# Point mutations in a minibinder against ribosomal protein eS17

## The starting design

The starting design was a 92-residue helical minibinder modelled against small ribosomal subunit protein eS17 from Nitrososphaerota. All structures and changes in binding were computed predictions, and none was checked by experiment.

Target sequence: MGKVRTRKVKVLAKEILERYPNEISRSFEENKTLAGKLLKGQVSKKLRNRVAGYLTALAKRLEEKQKKEAESVTTSEEGLGLKEGTI

Starting binder sequence: SPSTARMKRIIRRLRELANTIEKRIEEATSEKQYARAMVLLSQLYKIAEKYYEKAEKSNPELAKAFERILQRIKNLKSDAMRRLLKLDVDND

The two are predicted to dock like this:
């Protein structure tokens, strides 16, 4: 029953991410401002805040996944054959 | 010149790496694969940016080539995020 409102939040959040994938952040306040700008006049303040919360949670999850992958990836100029002393 | 020849080699290598990462993004089916691609692109961006700054003051043709690589990396990151987003929607 309560999942219908959650689905609407996810749809709106994913529309923002589809159009502005590089604009989300870990900061709830920044995501609230972004959601407010893009959804102004379309949704209540309560729904906007829930959209911002979803974006914040998603950004945190993606950041943690990227940190894990960074631990297993070693990329440097030396590893890529770009070392300046190779003339 | 040795510096120019080195920068051309770096441009070629950066293009090859971008091609490889692009193929990985096109073939990716998991959140982990997209996250790994984004990490690689972020690292590649830092390297390309360093050489763009070096070329900008001395060789405008090389600087243009690095600038195009930087833009391509940004586009690939956006593409990877878009694909990850579709995966998250489809799995939820």
């Amino acid at each position: 029953m309560g999942k219908v409102r959650t689905r609407k939040v996810k749809v709106l959040a994913k529309e923002i991410l589809e159009r502005y994938p590089n604009e989300i952040s870990r900061s709830f306040e920044e995501n609230k401002t972004l959601a407010g700008k893009l959804l102004k006049g379309q949704v209540s303040k309560k729904l906007r805040n829930r959209v911002a919360g979803y974006l914040t949670a998603l950004a945190k999850r993606l950041e943690e996944k990227q940190k894990k992958e960074a631990e297993s990836v070693t990329t440097s100029e030396e590893g890529l054959g770009l070392k300046e002393g190779t003339i | 010149s040795p510096s120019t020849a080195r920068m051309k080699r770096i441009i070629r290598r950066l293009r090859e790496l971008a091609n490889t990462i692009e193929k990985r993004i096109e073939e990716a089916t998991s959140e982990k694969q997209y996250a790994r691609a984004m990490v690689l692109l972020s690292q590649l961006y830092k390297i390309a940016e360093k050489y763009y700054e070096k070329a900008e003051k001395s060789n405008p043709e090389l600087a243009k080539a690095f600038e195009r690589i930087l833009q391509r990396i940004k586009n690939l990151k956006s593409d990877a995020m878009r694909r990850l987003l579709k995966l998250d929607v489809d799995n939820d």

Binder helix 2 ran along the target from K65 to L82, combining nonpolar contacts with salt bridges to target E69 and E77. Helix 3 lay against target K14, L17, E18, P21 and L62, while helix 1 reached target L82 and E84. Each variant carried one binder mutation and was compared with the baseline, the best design up to that point.

## R to K at position 82

Binder R82, in helix 3, rested against target E18. With lysine there, the variant was expected to bind about as well as the baseline and was not kept. K82 still met E18, and the preserved charge and contact probably made the exchange neutral.

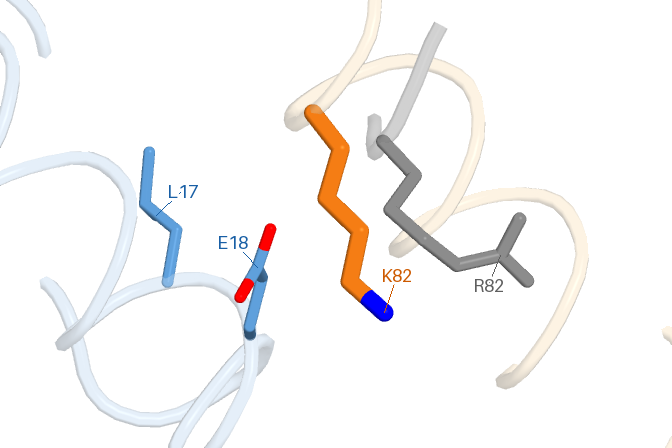
R to K at position 82, with the old side chain in gray, the new one in orange, and target L17 and E18 in blue. In every panel, a dashed line is a polar contact in that particular model; the discussion ignores those that don't recur across predictions.

## M to W at position 81

Tryptophan replaced binder M81, a helix 3 residue in contact with target L62. Predicted binding stayed about level, and the baseline stood. The tryptophan could not be placed reliably, so its contacts offered no explanation.

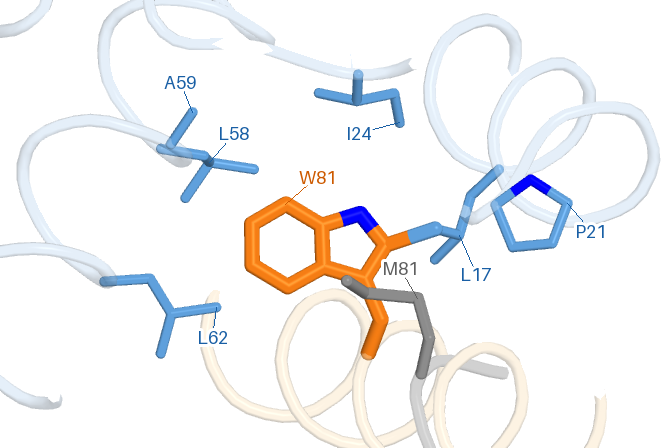
M to W at position 81, with target residues including L17, P21, L58 and L62.

## V to S at position 39

Binder V39 sat in helix 2 against target Q66 and A70. The serine variant was expected to be a weaker binder and was discarded. Its modelled arrangement was uncertain, but a small polar side chain would plausibly cover this patch less well than valine's methyl groups.

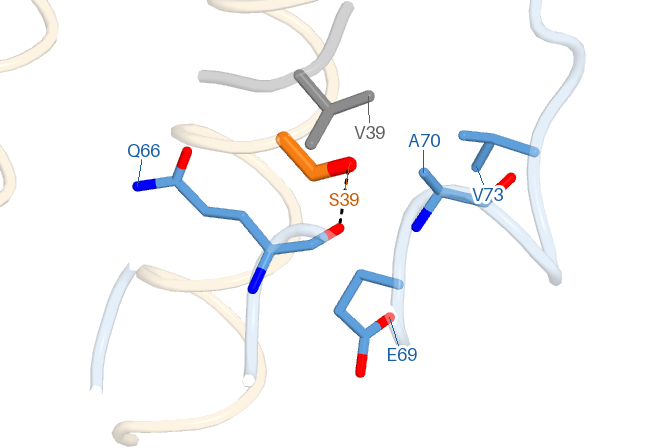
V to S at position 39, with target Q66, E69, A70 and V73.

## V to E at position 89

Binder V89, late in helix 3, had no consistent target contact. Glutamate made little difference to expected binding and was not adopted. It only grazed target K14, apparently forming no useful charge pair, and the hydrogen bond from binder D88 to target Y54 disappeared.

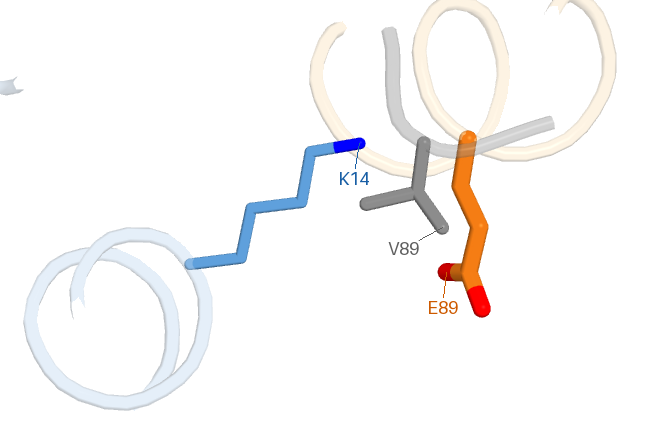
V to E at position 89, with target K14.

## D to E at position 88

Binder D88, in helix 3, was hydrogen-bonded to target Y54. Lengthening it to glutamate gave a variant expected to be a much stronger binder, which became the baseline.

E88 lay against target L58 and R61 and formed salt bridges with R61 and K65. The extra methylene probably brought the carboxylate within reach of this basic patch. Elsewhere, binder L14 and L17 gained contact with target L82, while binder L85 lost target K14 and binder D92 lost its salt bridge to target K10.

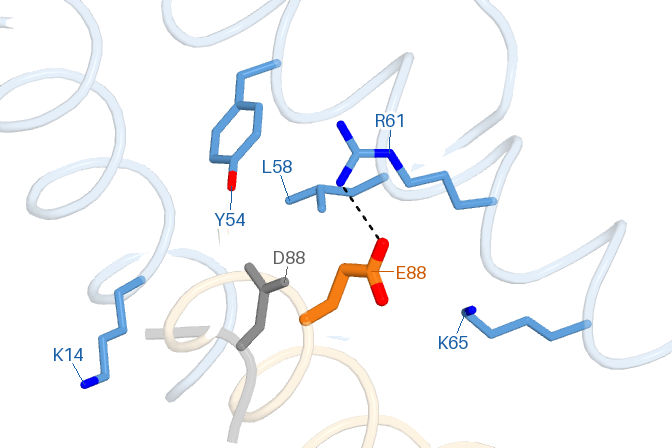
D to E at position 88, with target K14, Y54, L58, R61 and K65.

## A to V at position 35

In helix 2, binder A35 touched target K65. The valine variant was expected to be a far weaker binder than the new baseline, so alanine stayed. V35 contacted target K65, Q66 and E69, but binder K32 lost target E69, binder M38 lost target L62, and binder L17 lost target L82. The branched side chain may have wedged apart surfaces that alanine allowed to sit close.

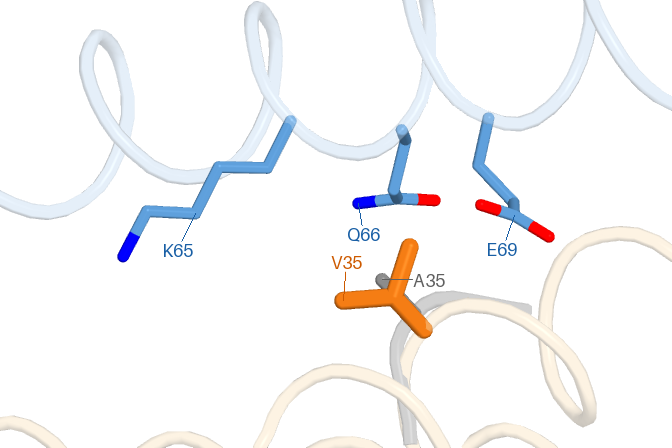
A to V at position 35, with target K65, Q66 and E69.

## L to Y at position 17

Binder L17, in helix 1, leaned on target L80 and L82. Tyrosine was predicted to make the binder neither stronger nor weaker and was set aside. Y17 met target T75 and L80. Target L82 lost contact with binder L14 and I47 but gained binder I10, suggesting a rearrangement with no net benefit.

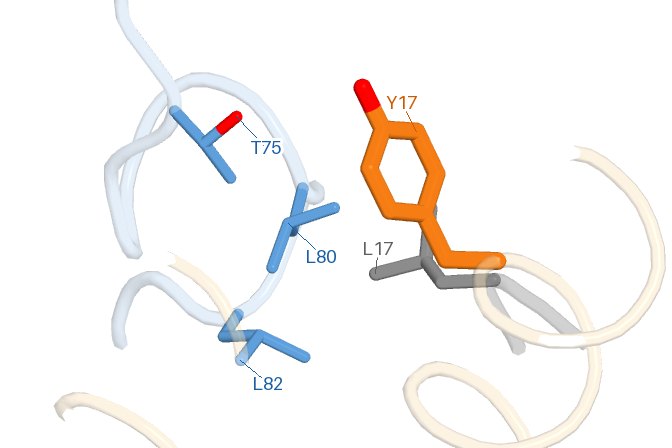
L to Y at position 17, with target T75, L80 and L82.

## R to D at position 6

Aspartate reversed the charge of binder R6, which formed a salt bridge from helix 1 to target E84. The variant was expected to be a comparable binder, leaving the baseline in place. D6 had no lasting target contact. The lost bridge may have mattered little, or a new one between binder R82 and target E18 may have offset it.

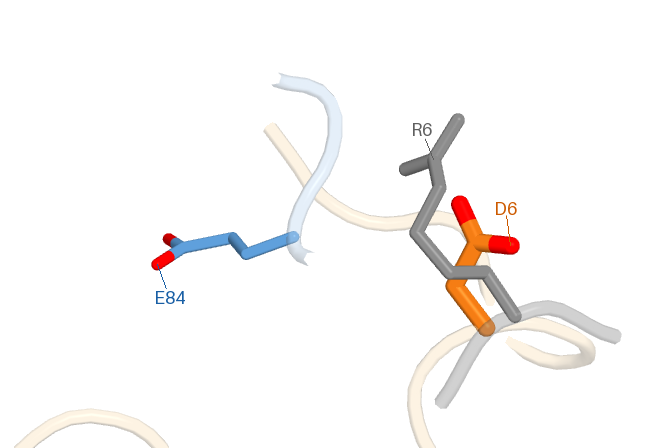
R to D at position 6, with target E84.

## I to P at position 47

Binder I47, in helix 2, contacted target E77 and L82. Proline left predicted binding roughly unchanged and was not carried forward. P47 kept both partners. Binder V39 and L40 lost target V73, while hydrogen bonds appeared from binder R13 to the backbone of target L80 and from binder Q43 to target T75. These changes may have balanced, although proline generally risks distorting a helix.

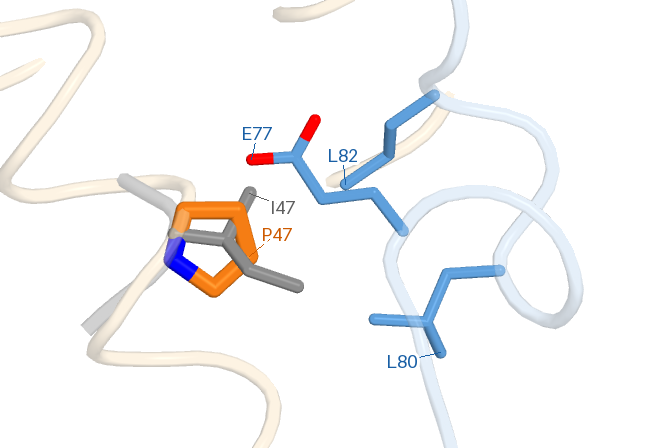
I to P at position 47, with target E77, L80 and L82.

## L to M at position 17

Methionine took the place of binder L17, beside target L80 and L82. A binder of similar strength was expected, and leucine remained. M17 retained only L80, suggesting that contact with target L82 from this position was dispensable.

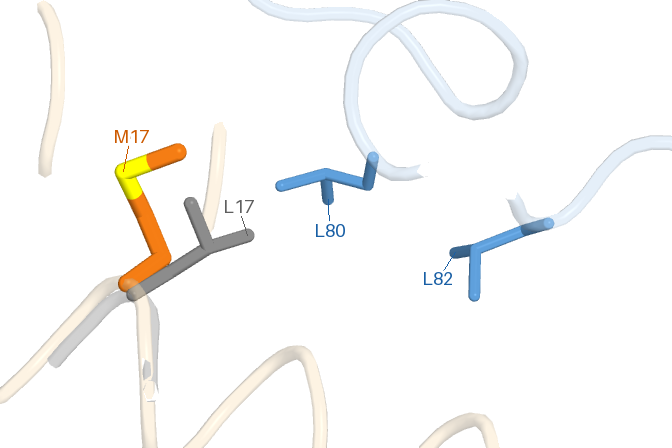
L to M at position 17, with target L80 and L82.

## M to A at position 81

In this baseline, binder M81 touched target P21, N22 and L62. Shortening it to alanine had no clear effect on expected binding, and the mutation was dropped. A81 only brushed those residues, but binder L84 and E88 settled against target K65, and binder L85 against target L58. Neighbours may have compensated. Together with the earlier tryptophan result, this suggested that size mattered little here.

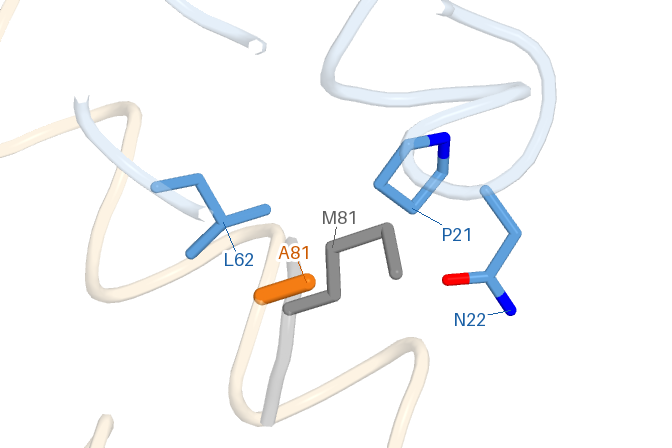
M to A at position 81, with target P21, N22 and L62.

## L to A at position 17

Alanine removed most of the binder L17 side chain that met target L80 and L82. This variant was expected to be on a par with the baseline and did not replace it. A17 made only marginal contact with L80. Since tyrosine, methionine and alanine all performed like leucine, the position probably contributed little.

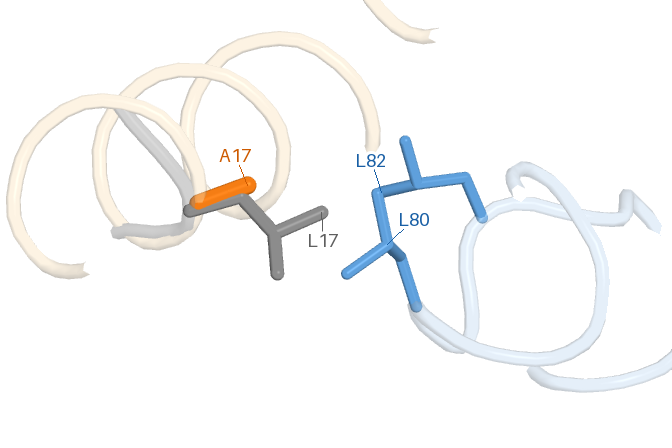
L to A at position 17, with target L80 and L82.

## K to N at position 32

Binder K32, early in helix 2, lay against target E69. With asparagine, predicted binding was much the same, and the baseline was retained. N32 scarcely reached target K65 and E69, and binder E88 lost its salt bridge to K65. Its surviving bridge to target R61 may have been sufficient.

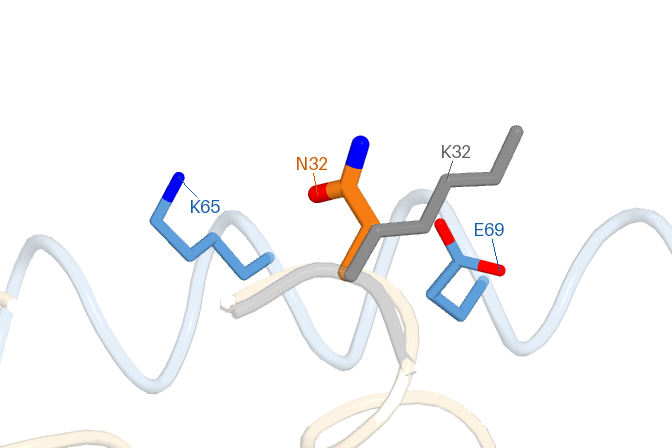
K to N at position 32, with target K65 and E69.

## K to R at position 32

Arginine preserved the positive charge of binder K32 next to target E69. The variant was expected to be an equally good binder and was not kept. R32 added a salt bridge to E69, perhaps of little value because binder R36 already paired with that residue. As with asparagine, charge at this position seemed unimportant.

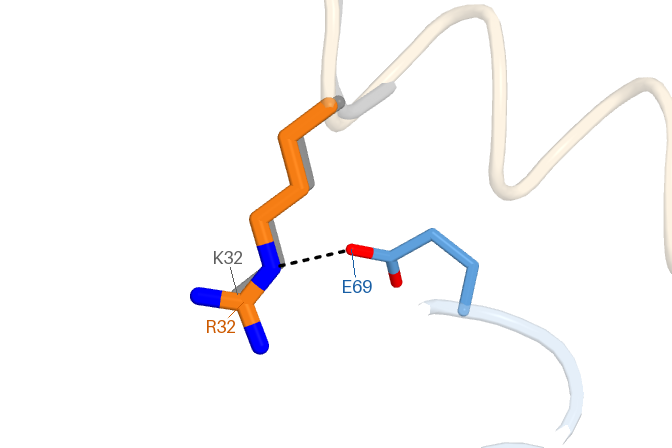
K to R at position 32, with target E69.

## E to K at position 88

Binder E88 contacted target L58 and formed salt bridges with target R61 and K65. A much weaker binder was expected with lysine, and glutamate was retained. K88 hardly met L58 and R61. Binder V89 also lost target L58, and binder D92 lost its salt bridge to target R61. Repulsion from the basic patch probably loosened this end of the binder. Alongside the aspartate comparison, this implied that both negative charge and reach mattered.

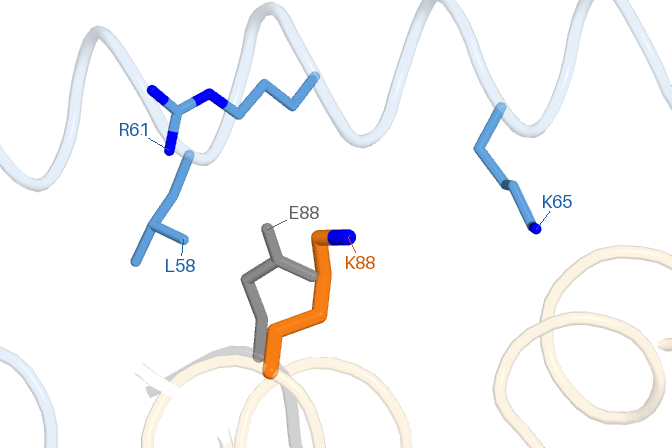
E to K at position 88, with target L58, R61 and K65.

## K to I at position 86

Binder K86, in helix 3, made only glancing contact with target E18. The isoleucine variant was expected to be a stronger binder and became the baseline.

I86 nestled against target K14, L17 and E18. Binder L85 gained target L58, and binder R82 exchanged a hydrogen bond to the backbone of target E18 for a salt bridge to its side chain. Isoleucine likely suited the nonpolar surface formed by target L17 and the aliphatic stems of K14 and E18.

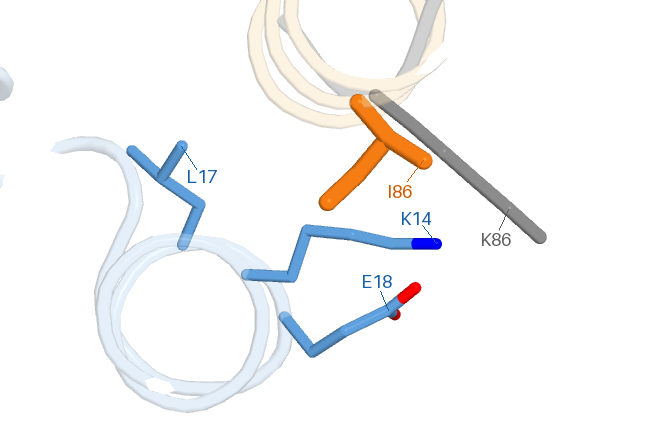
K to I at position 86, with target K14, L17 and E18.

## The final design

The best design combined D to E at position 88 with K to I at position 86. It was expected to be a much stronger binder than the starting design, and its interface was predicted with confidence.

Final binder sequence: SPSTARMKRIIRRLRELANTIEKRIEEATSEKQYARAMVLLSQLYKIAEKYYEKAEKSNPELAKAFERILQRIKNLKSDAMRRLLILEVDND

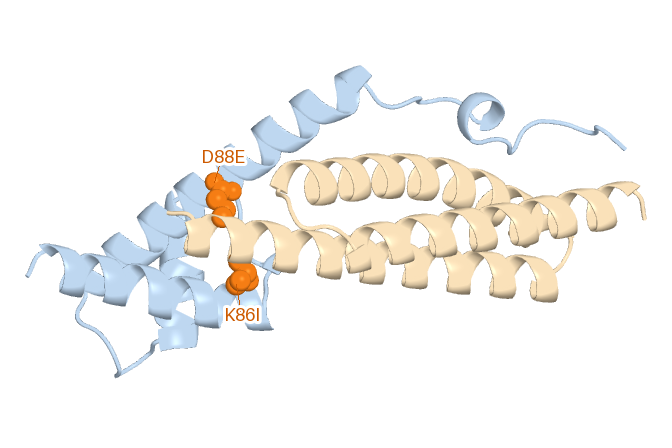
The final complex, with the target in pale blue, the binder in pale orange, and the mutated binder side chains I86 and E88 as orange spheres.

## What the target wants from a binder

The predictions favored an interface carried mainly by binder helices 2 and 3. On helix 3, they favored a long acidic side chain at position 88, facing target R61 and K65, and a hydrophobic one at position 86, facing target K14, L17 and E18. On helix 2, they favored a small residue at position 35 against target K65 and a nonpolar one at position 39 against target Q66 and A70. Binder R36, K50 and L85 supplied further salt bridges and nonpolar contact, but were never varied.

Binder positions 6, 17, 32, 47, 81, 82 and 89 tolerated the mutations tried without improving, so an added contact alone did not ensure stronger predicted binding. The predictions argued against added bulk at position 35, a small polar residue at position 39, and either a shorter acid or a positive charge at position 88.